# Designing a nanobody against a phage protein

The target is a phage protein: MALTKINVEIFVEMYDCECCGAYDTVSVTDDKGNDWYYDGHFGGTNCPFPIKTYSIRETKKNARKWYRENGFDAKISVSDKRM

The starting nanobody, numbered sequentially along its chain, is: QVQLQESGGGLVQAGGSLRLSCATSTHLSSDQAMAWFRQAPGKEREFVAVLDIGDGSTDYANSVKNRFTISRDNAKNTVYLQMNSLKPEDTAVYYCAAEVYVRDGGTVEYDWNWGQGTQVTVSS

Modelled complex:
């Protein structure tokens, strides 16, 4: 099955709140208008693939699998501002 | 600048087997993956199999699942594709791909770096 190329951006940030502690957020956007978010403070996400903030490798792998299953070959950019 | 060299292609009768090899010029890190893609004449390149270097997990296109196996020599910079129960529909140029990245400040861009390909022809 031929796959369509798609650009995917994964943006990871740590928010450090003195009263509630540090937590991670992840934004995933792509060329087709998807815009998904993971909120480490409340644990909510609308992203269809697992996001592992402790492993960008696993998150990238999960993203590639999901996009492939949906007909896309993903070129993935990761911006991890925690580092 | 990972260099990839595929080998093992050739002519085989339907039902036969071939093993493709892909040697990389450098050791790949645990955040990278290796993959095989293929392209038949007049068609777009399609995914065949992938192996994650970090945890060894694999995934396959449905068309080759249970017939093809991607593997890696645990001591080497070499990835294999064992192709069993070959069909004429498997005729294609097979490309090895290594995941490479470019770091620009805090952003890392991951994409595939391709070999030159090896021809597999399955006759009926």
């Amino acid at each position: 099955m031929a796959l369509t190329k798609i650009n995917v951006e994964i943006f990871v940030e740590m928010y450090d709140c003195e009263c509630c502690g540090a937590y991670d957020t992840v934004s995933v956007t792509d060329d087709k208008g998807n815009d998904w978010y993971y909120d480490g403070h409340f644990g909510g996400t609308n992203c269809p693939f697992p996001i592992k903030t402790y492993s960008i490798r696993e998150t990238k792998k999960n993203a590639r699998k999901w996009y492939r299953e949906n007909g896309f070959d993903a070129k993935i950019s990761v911006s991890d501002k925690r580092m | 600048q990972v260099q990839l060299q595929e080998s093992g292609g050739g002519l085989v009768q339907a039902g036969g087997s071939l093993r493709l090899s892909c040697a990389t010029s450098t050791h790949l890190s645990s955040d990278q993956a290796m993959a095989w893609f293929r392209q038949a004449p007049g068609k777009e390149r399609e995914f065949v199999a992938v192996l994650d270097i970090g945890d060894g997990s694999t995934d396959y296109a449905n068309s080759v699942k249970n017939r093809f196996t991607i593997s890696r020599d645990n001591a080497k910079n070499t990835v294999y594709l064992q192709m069993n129960s070959l069909k004429p529909e498997d005729t294609a140029v097979y490309y090895c791909a290594a995941e490479v990245y470019v770091r620009d400040g805090g952003t890392v861009e991951y994409d595939w770096n391709w070999g030159q390909g090896t021809q597999v022809t399955v006759s009926s």

All structures and effects on binding described here are computed predictions, not measurements.

## Round 1: What does D31W do in CDR1?

Predicted affinity decreases. The binder's D31 hydrogen-bonds through its backbone to K60 on the target's helix, whereas W31 finds no steady partner. The binder's D55 also loses its packing and salt bridge with the target's R57, so the bulky ring may disturb neighboring contacts. The starting design remains the reference, the best design so far.

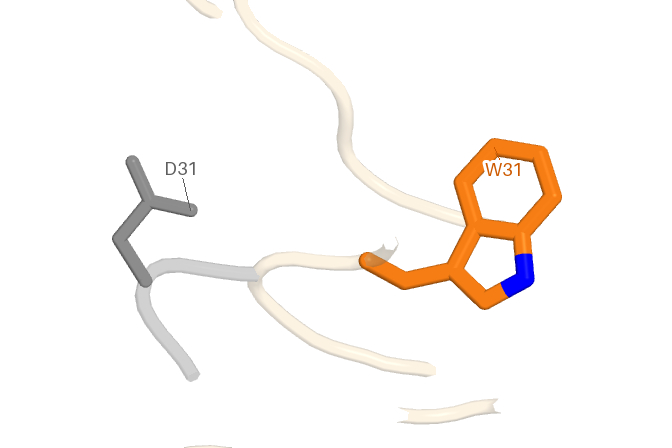
D31W, with the old binder laid onto the new pose, the old side chain gray and the new one orange; target residues are blue in the close-ups, but none is near enough to appear here. In every panel, a dashed line is a polar contact in that particular model; the text follows the consensus of the predictions, so the two can differ.

## Round 2: What if D31W comes with E109T in CDR3?

The pair is predicted to stabilize the complex, and it becomes the reference. W31 still has no steady contact. Position 109 trades a salt bridge with K75, on a target strand, for packing against K75 and a hydrogen bond to neighboring S77. Elsewhere, the binder's F37 and R45 gain packing on the target's L3 and A2, and its D52 gains a salt bridge to K61, though its D55 stops packing on R57.

Since D31W alone is unfavorable, E109T appears to make the difference. Threonine is short, branched and well suited to strands, which may explain the fit.

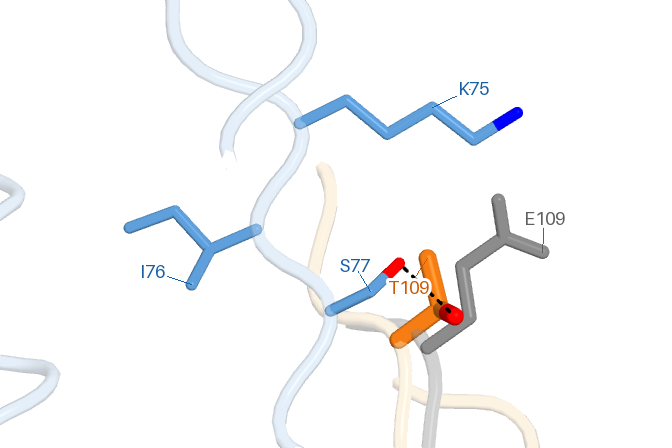
E109T beside the target's K75, I76 and S77.

## Round 3: How do D55N in CDR2 and E99P in CDR3 fare together?

Predicted affinity decreases sharply, and the model cannot place the binder with confidence. In the reference, the binder's D55 forms a salt bridge with the target's K61, and its E99 pairs with K60 and R64. Both replacements remove a negative charge facing this lysine- and arginine-rich helix, and proline also constrains the backbone. Either could be responsible, and neither is kept.

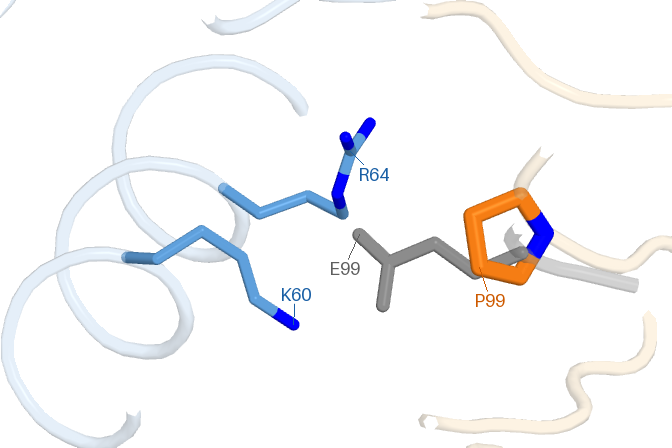
E99P near the target's K60 and R64, with the variant laid onto the reference pose.

## Round 4: What follows from D59H in CDR2 plus T109L?

This combination is predicted to destabilize the complex severely, leaving no reliable pose. Histidine cannot supply the negative charge with which the binder's D59 engages the target's K65 and R68. Leucine lacks the hydroxyl that T109 offers the target's S77. The two effects cannot be separated here, and the reference stands.

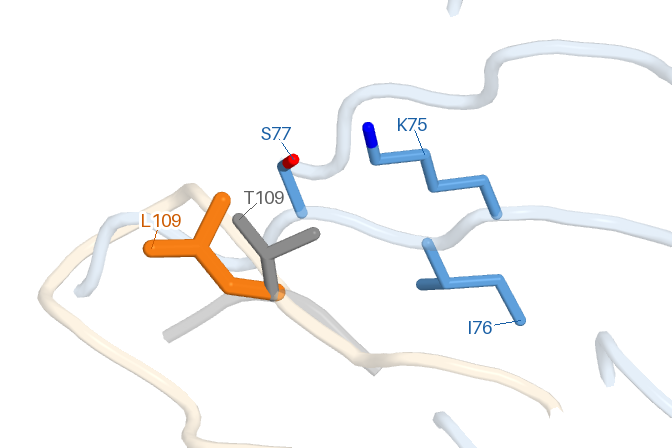
T109L by the target's K75, I76 and S77, with the variant laid onto the reference pose.

## Round 5: What do G106L and V108L bring to CDR3?

Predicted affinity increases, making this the new reference. The binder's G106 only grazes the end of the target strand, while L106 forms a backbone-to-backbone hydrogen bond with the target's D80 and packs against K81. L108 keeps the backbone bond that valine makes to the target's V78.

CDR3 runs along this strand as in a β-sheet, and replacing a flexible glycine may steady that pairing. Because the replacements arrive together, neither can claim the gain alone.

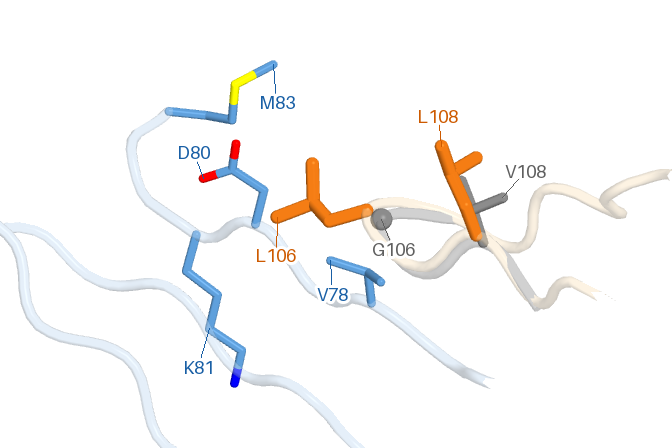
G106L and V108L alongside the target's V78, D80, K81 and M83.

## Round 6: How does the complex respond to Y110F in CDR3?

Predicted affinity is essentially unchanged. Like tyrosine, the binder's F110 packs on the target's K60 and V78 and hydrogen-bonds through its backbone to R64 and I76. It also touches the target's I56, without evident benefit. The ring bridging helix and strand seems to matter more than its hydroxyl. The reference keeps Y110.

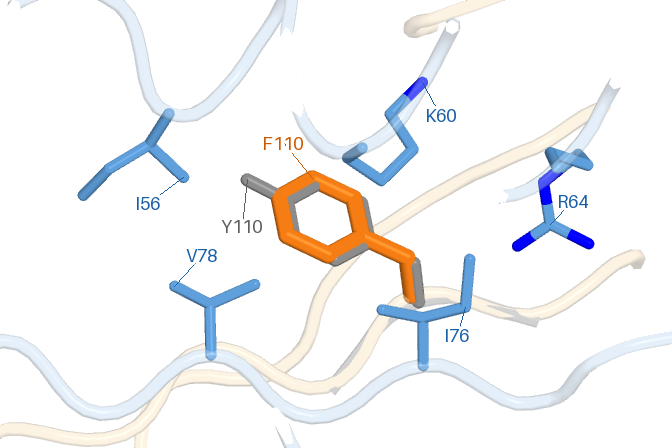
Y110F among the target's I56, K60, R64, I76 and V78.

## Round 7: What is the effect of D59S?

The replacement is predicted to destabilize the complex and is dropped. The binder's D59 forms salt bridges with the target's K65 and R68, while serine just brushes R68. Removing the charge should ease repulsion from the target's nearby E69, but that apparently does not repay the lost bridges.

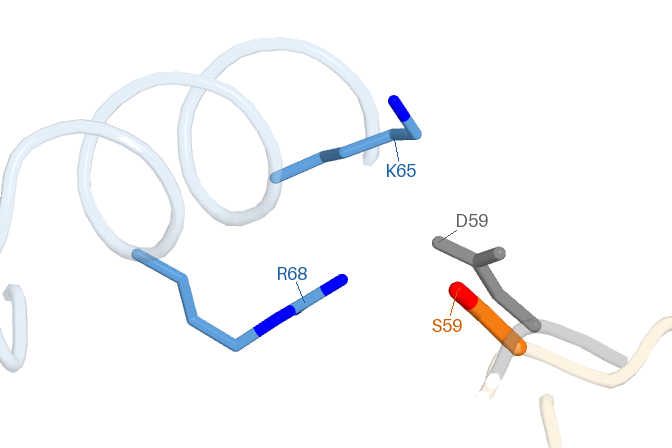
D59S facing the target's K65 and R68.

## Round 8: Where does D111Q in CDR3 lead?

A large decrease in predicted affinity follows, with no trustworthy pose. The binder's D111 forms a salt bridge with the target's K5 and packs on K75, despite lying near the like-charged D73. Glutamine is neutral and longer, so it probably gives up the bridge and may fit the space poorly. D111 stays.

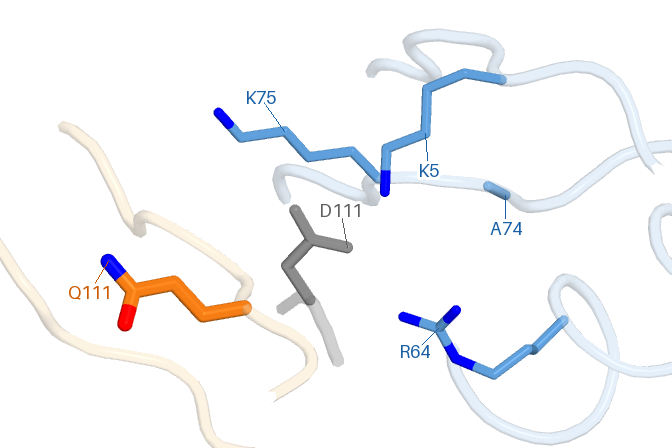
D111Q near the target's K5, R64, A74 and K75, with the variant laid onto the reference pose.

## Round 9: What happens with L106Q and Y110D?

Together they are predicted to destabilize the complex strongly, and both are discarded. The binder's Q106 keeps the backbone bond to the target's D80 but no longer packs on K81. D110 gains salt bridges to the target's K60 and R64 and keeps the backbone bond to I76, but loses the ring's packing and the backbone bond to R64. The binder's Q32 rearranges against the helix, and its T107 loses a hydrogen bond to the target's S79.

New salt bridges evidently do not guarantee a gain. The missing ring is a plausible cause, though L106Q may contribute.

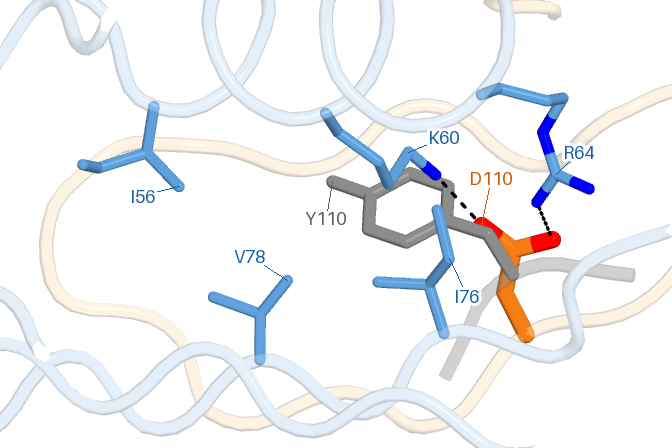
Y110D among the target's I56, K60, R64, I76 and V78.

## Round 10: How does D59N compare with the reference?

Predicted affinity decreases steeply, and the binder's placement becomes uncertain. Asparagine is nearly the size of aspartate but cannot form salt bridges with the target's K65 and R68. Along with the serine and histidine variants, this suggests that position 59 needs its charge. The contacts do not explain why asparagine fares worse than serine. The reference retains D59.

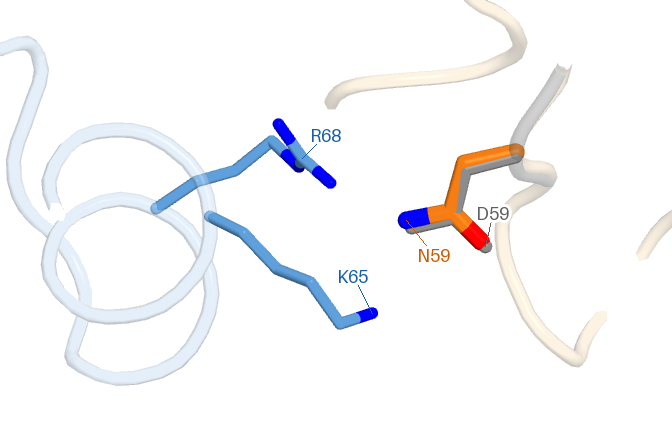
D59N by the target's K65 and R68, with the variant laid onto the reference pose.

## Round 11: What comes of I53W in CDR2?

I53W is predicted to stabilize the complex and enters the reference. The binder's I53 has only marginal contact with the target's R57, and W53 has no steady target contact at all. However, the binder's W31 now packs on the target's I56 and R57 and makes a backbone hydrogen bond to K60.

The effect therefore looks indirect, with the new ring perhaps nudging CDR1 against the helix. The gain comes despite three losses: the binder's Q32 and L106 give up backbone bonds to the target's R57 and D80, and its E99 stops packing on K60.

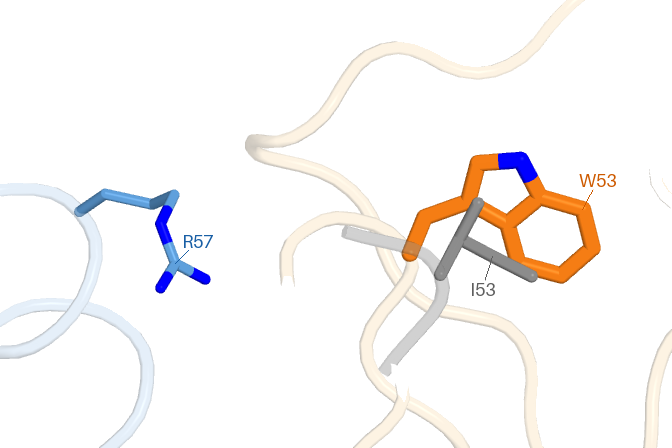
I53W near the target's R57.

## Round 12: What does D55Q change?

Predicted affinity decreases greatly, so the reference keeps D55. That aspartate forms salt bridges with the target's R57 and K61, close to the like-charged E58. Glutamine packs on R57 and hydrogen-bonds to E58 and K61, but these neutral contacts seem a poor substitute. Farther off, the binder's E44 loses its hydrogen bond to the target's A2, and its E99 and Y110 each lose a contact with R64.

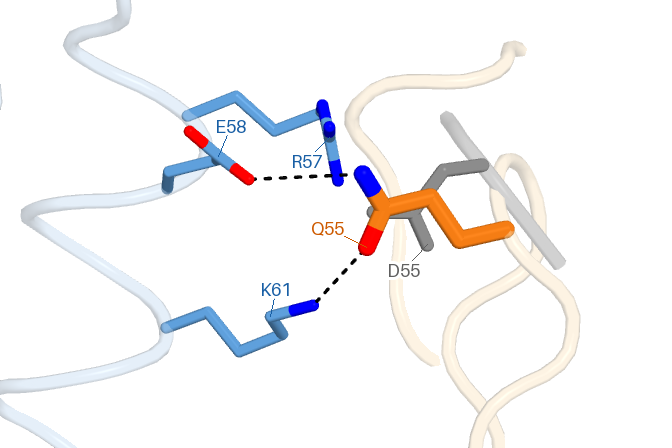
D55Q with the target's R57, E58 and K61.

## Round 13: How do V100T and L106G play out in CDR3?

Predicted affinity stays about level, and the reference is unchanged. Neither valine nor threonine at binder position 100 contacts the target steadily. In this reference L106 only skims the target's V78 to K81, and glycine does much the same as far as D80. Leucine at 106 thus seems dispensable in this setting, whatever its part in round 5.

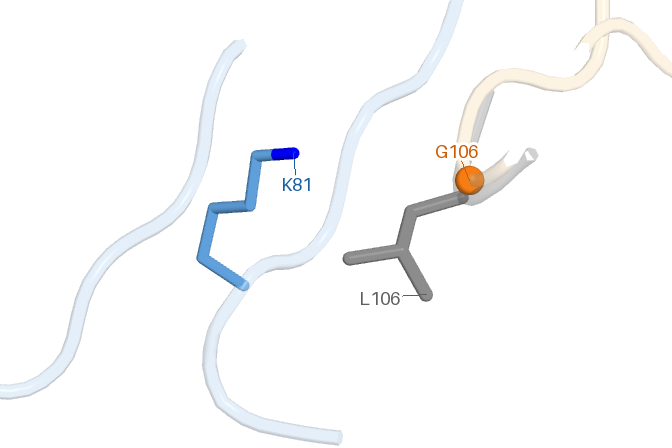
L106G near the target's K81.

## Round 14: What does Y110F do with W53 present?

It is predicted neither to stabilize nor to destabilize the complex appreciably. The binder's F110 preserves the packing on the target's K60 and V78 and the backbone bonds to R64 and I76. The binder's E44 loses its hydrogen bond to the target's A2 at little apparent cost. The hydroxyl again looks optional, and the reference keeps tyrosine.

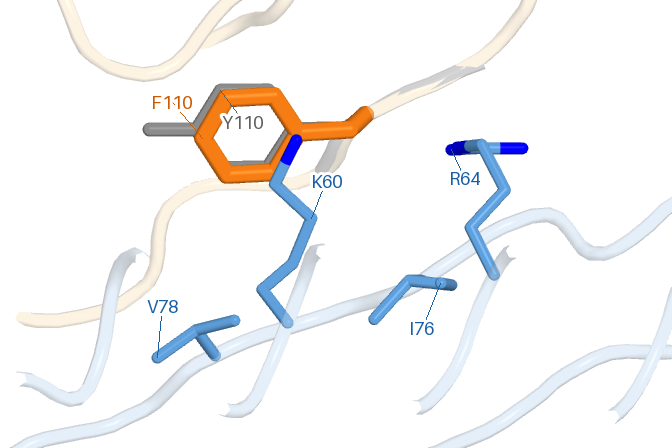
Y110F beside the target's K60, R64, I76 and V78.

## Round 15: What if R103Y in CDR3 joins Y110F?

Predicted affinity hardly moves, and neither replacement is adopted. Binder position 103 has no steady target contact as arginine or tyrosine. F110 holds on to the target's K60 and I76 but loses the packing on V78 and the bond to R64, while the binder's T109 stops packing on S77. The contacts do not show why these losses cost so little.

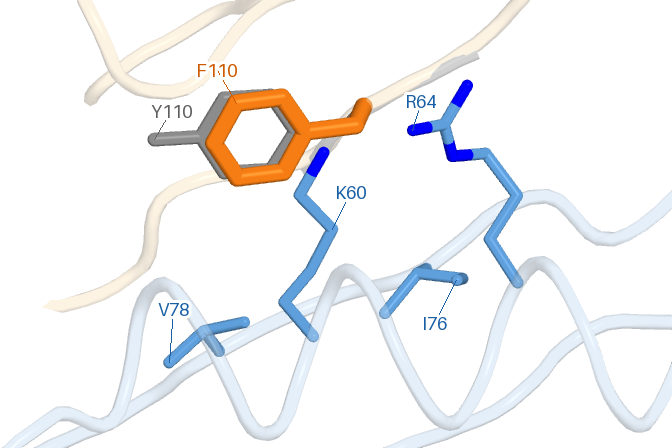
Y110F, here in the double variant, with the target's K60, R64, I76 and V78.

## Round 16: What is the result of L108P?

L108P is predicted to destabilize the complex drastically, and no dependable pose emerges. Both valine and leucine at binder position 108 hydrogen-bond to the target's V78, backbone to backbone. Proline has no amide hydrogen to donate and fits poorly within a strand, so it probably breaks the pairing. The reference keeps L108.

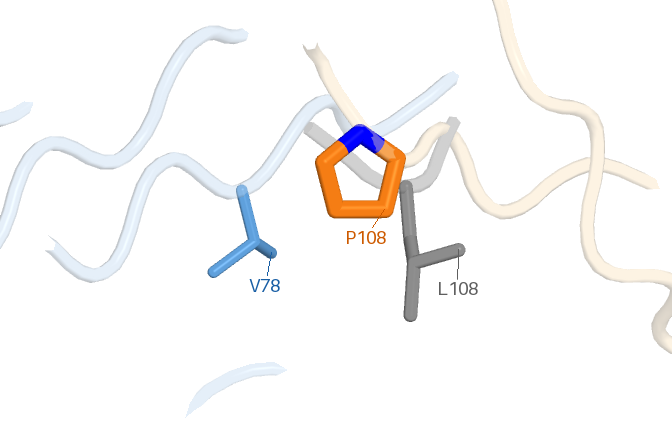
L108P by the target's V78, with the variant laid onto the reference pose.

## What the target wants from a binder

The best design is the reference from round 11, carrying D31W, I53W, G106L, V108L and E109T. Its predicted affinity is far higher than that of the start, and its interface is modelled with confidence.

Its sequence is: QVQLQESGGGLVQAGGSLRLSCATSTHLSSWQAMAWFRQAPGKEREFVAVLDWGDGSTDYANSVKNRFTISRDNAKNTVYLQMNSLKPEDTAVYYCAAEVYVRDGLTLTYDWNWGQGTQVTVSS

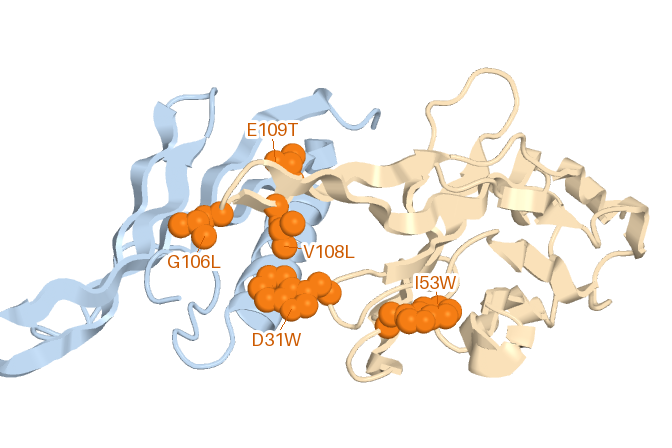
The whole final complex, with the target pale blue, the binder pale orange and side chains that differ from the start as orange spheres.

Against the target's positively charged helix, the predictions favor acidic binder residues: D52 and D55 for R57 and K61, D59 for K65 and R68, and E99 for K60 and R64. The binder's D111 likewise pairs with the target's K5. Single replacements support the need for charge at 55, 59 and 111, even with target acids nearby, while 99 is changed only in a pair and 52 is untested.

Along the target's strand, the predictions favor a CDR3 that pairs through its backbone at 108 and 110, with threonine at 109 reaching the target's S77 and an aromatic ring, tyrosine or phenylalanine, at 110. Tryptophan at binder position 31 packs on the helix once W53 is present, but is unfavorable alone. Binder positions 100, 103 and 106 appear more tolerant.

The changes to avoid, by these predictions, are neutralizing the binder's interface acids, putting proline into the paired strand and, less certainly, trading the ring at 110 for a charge.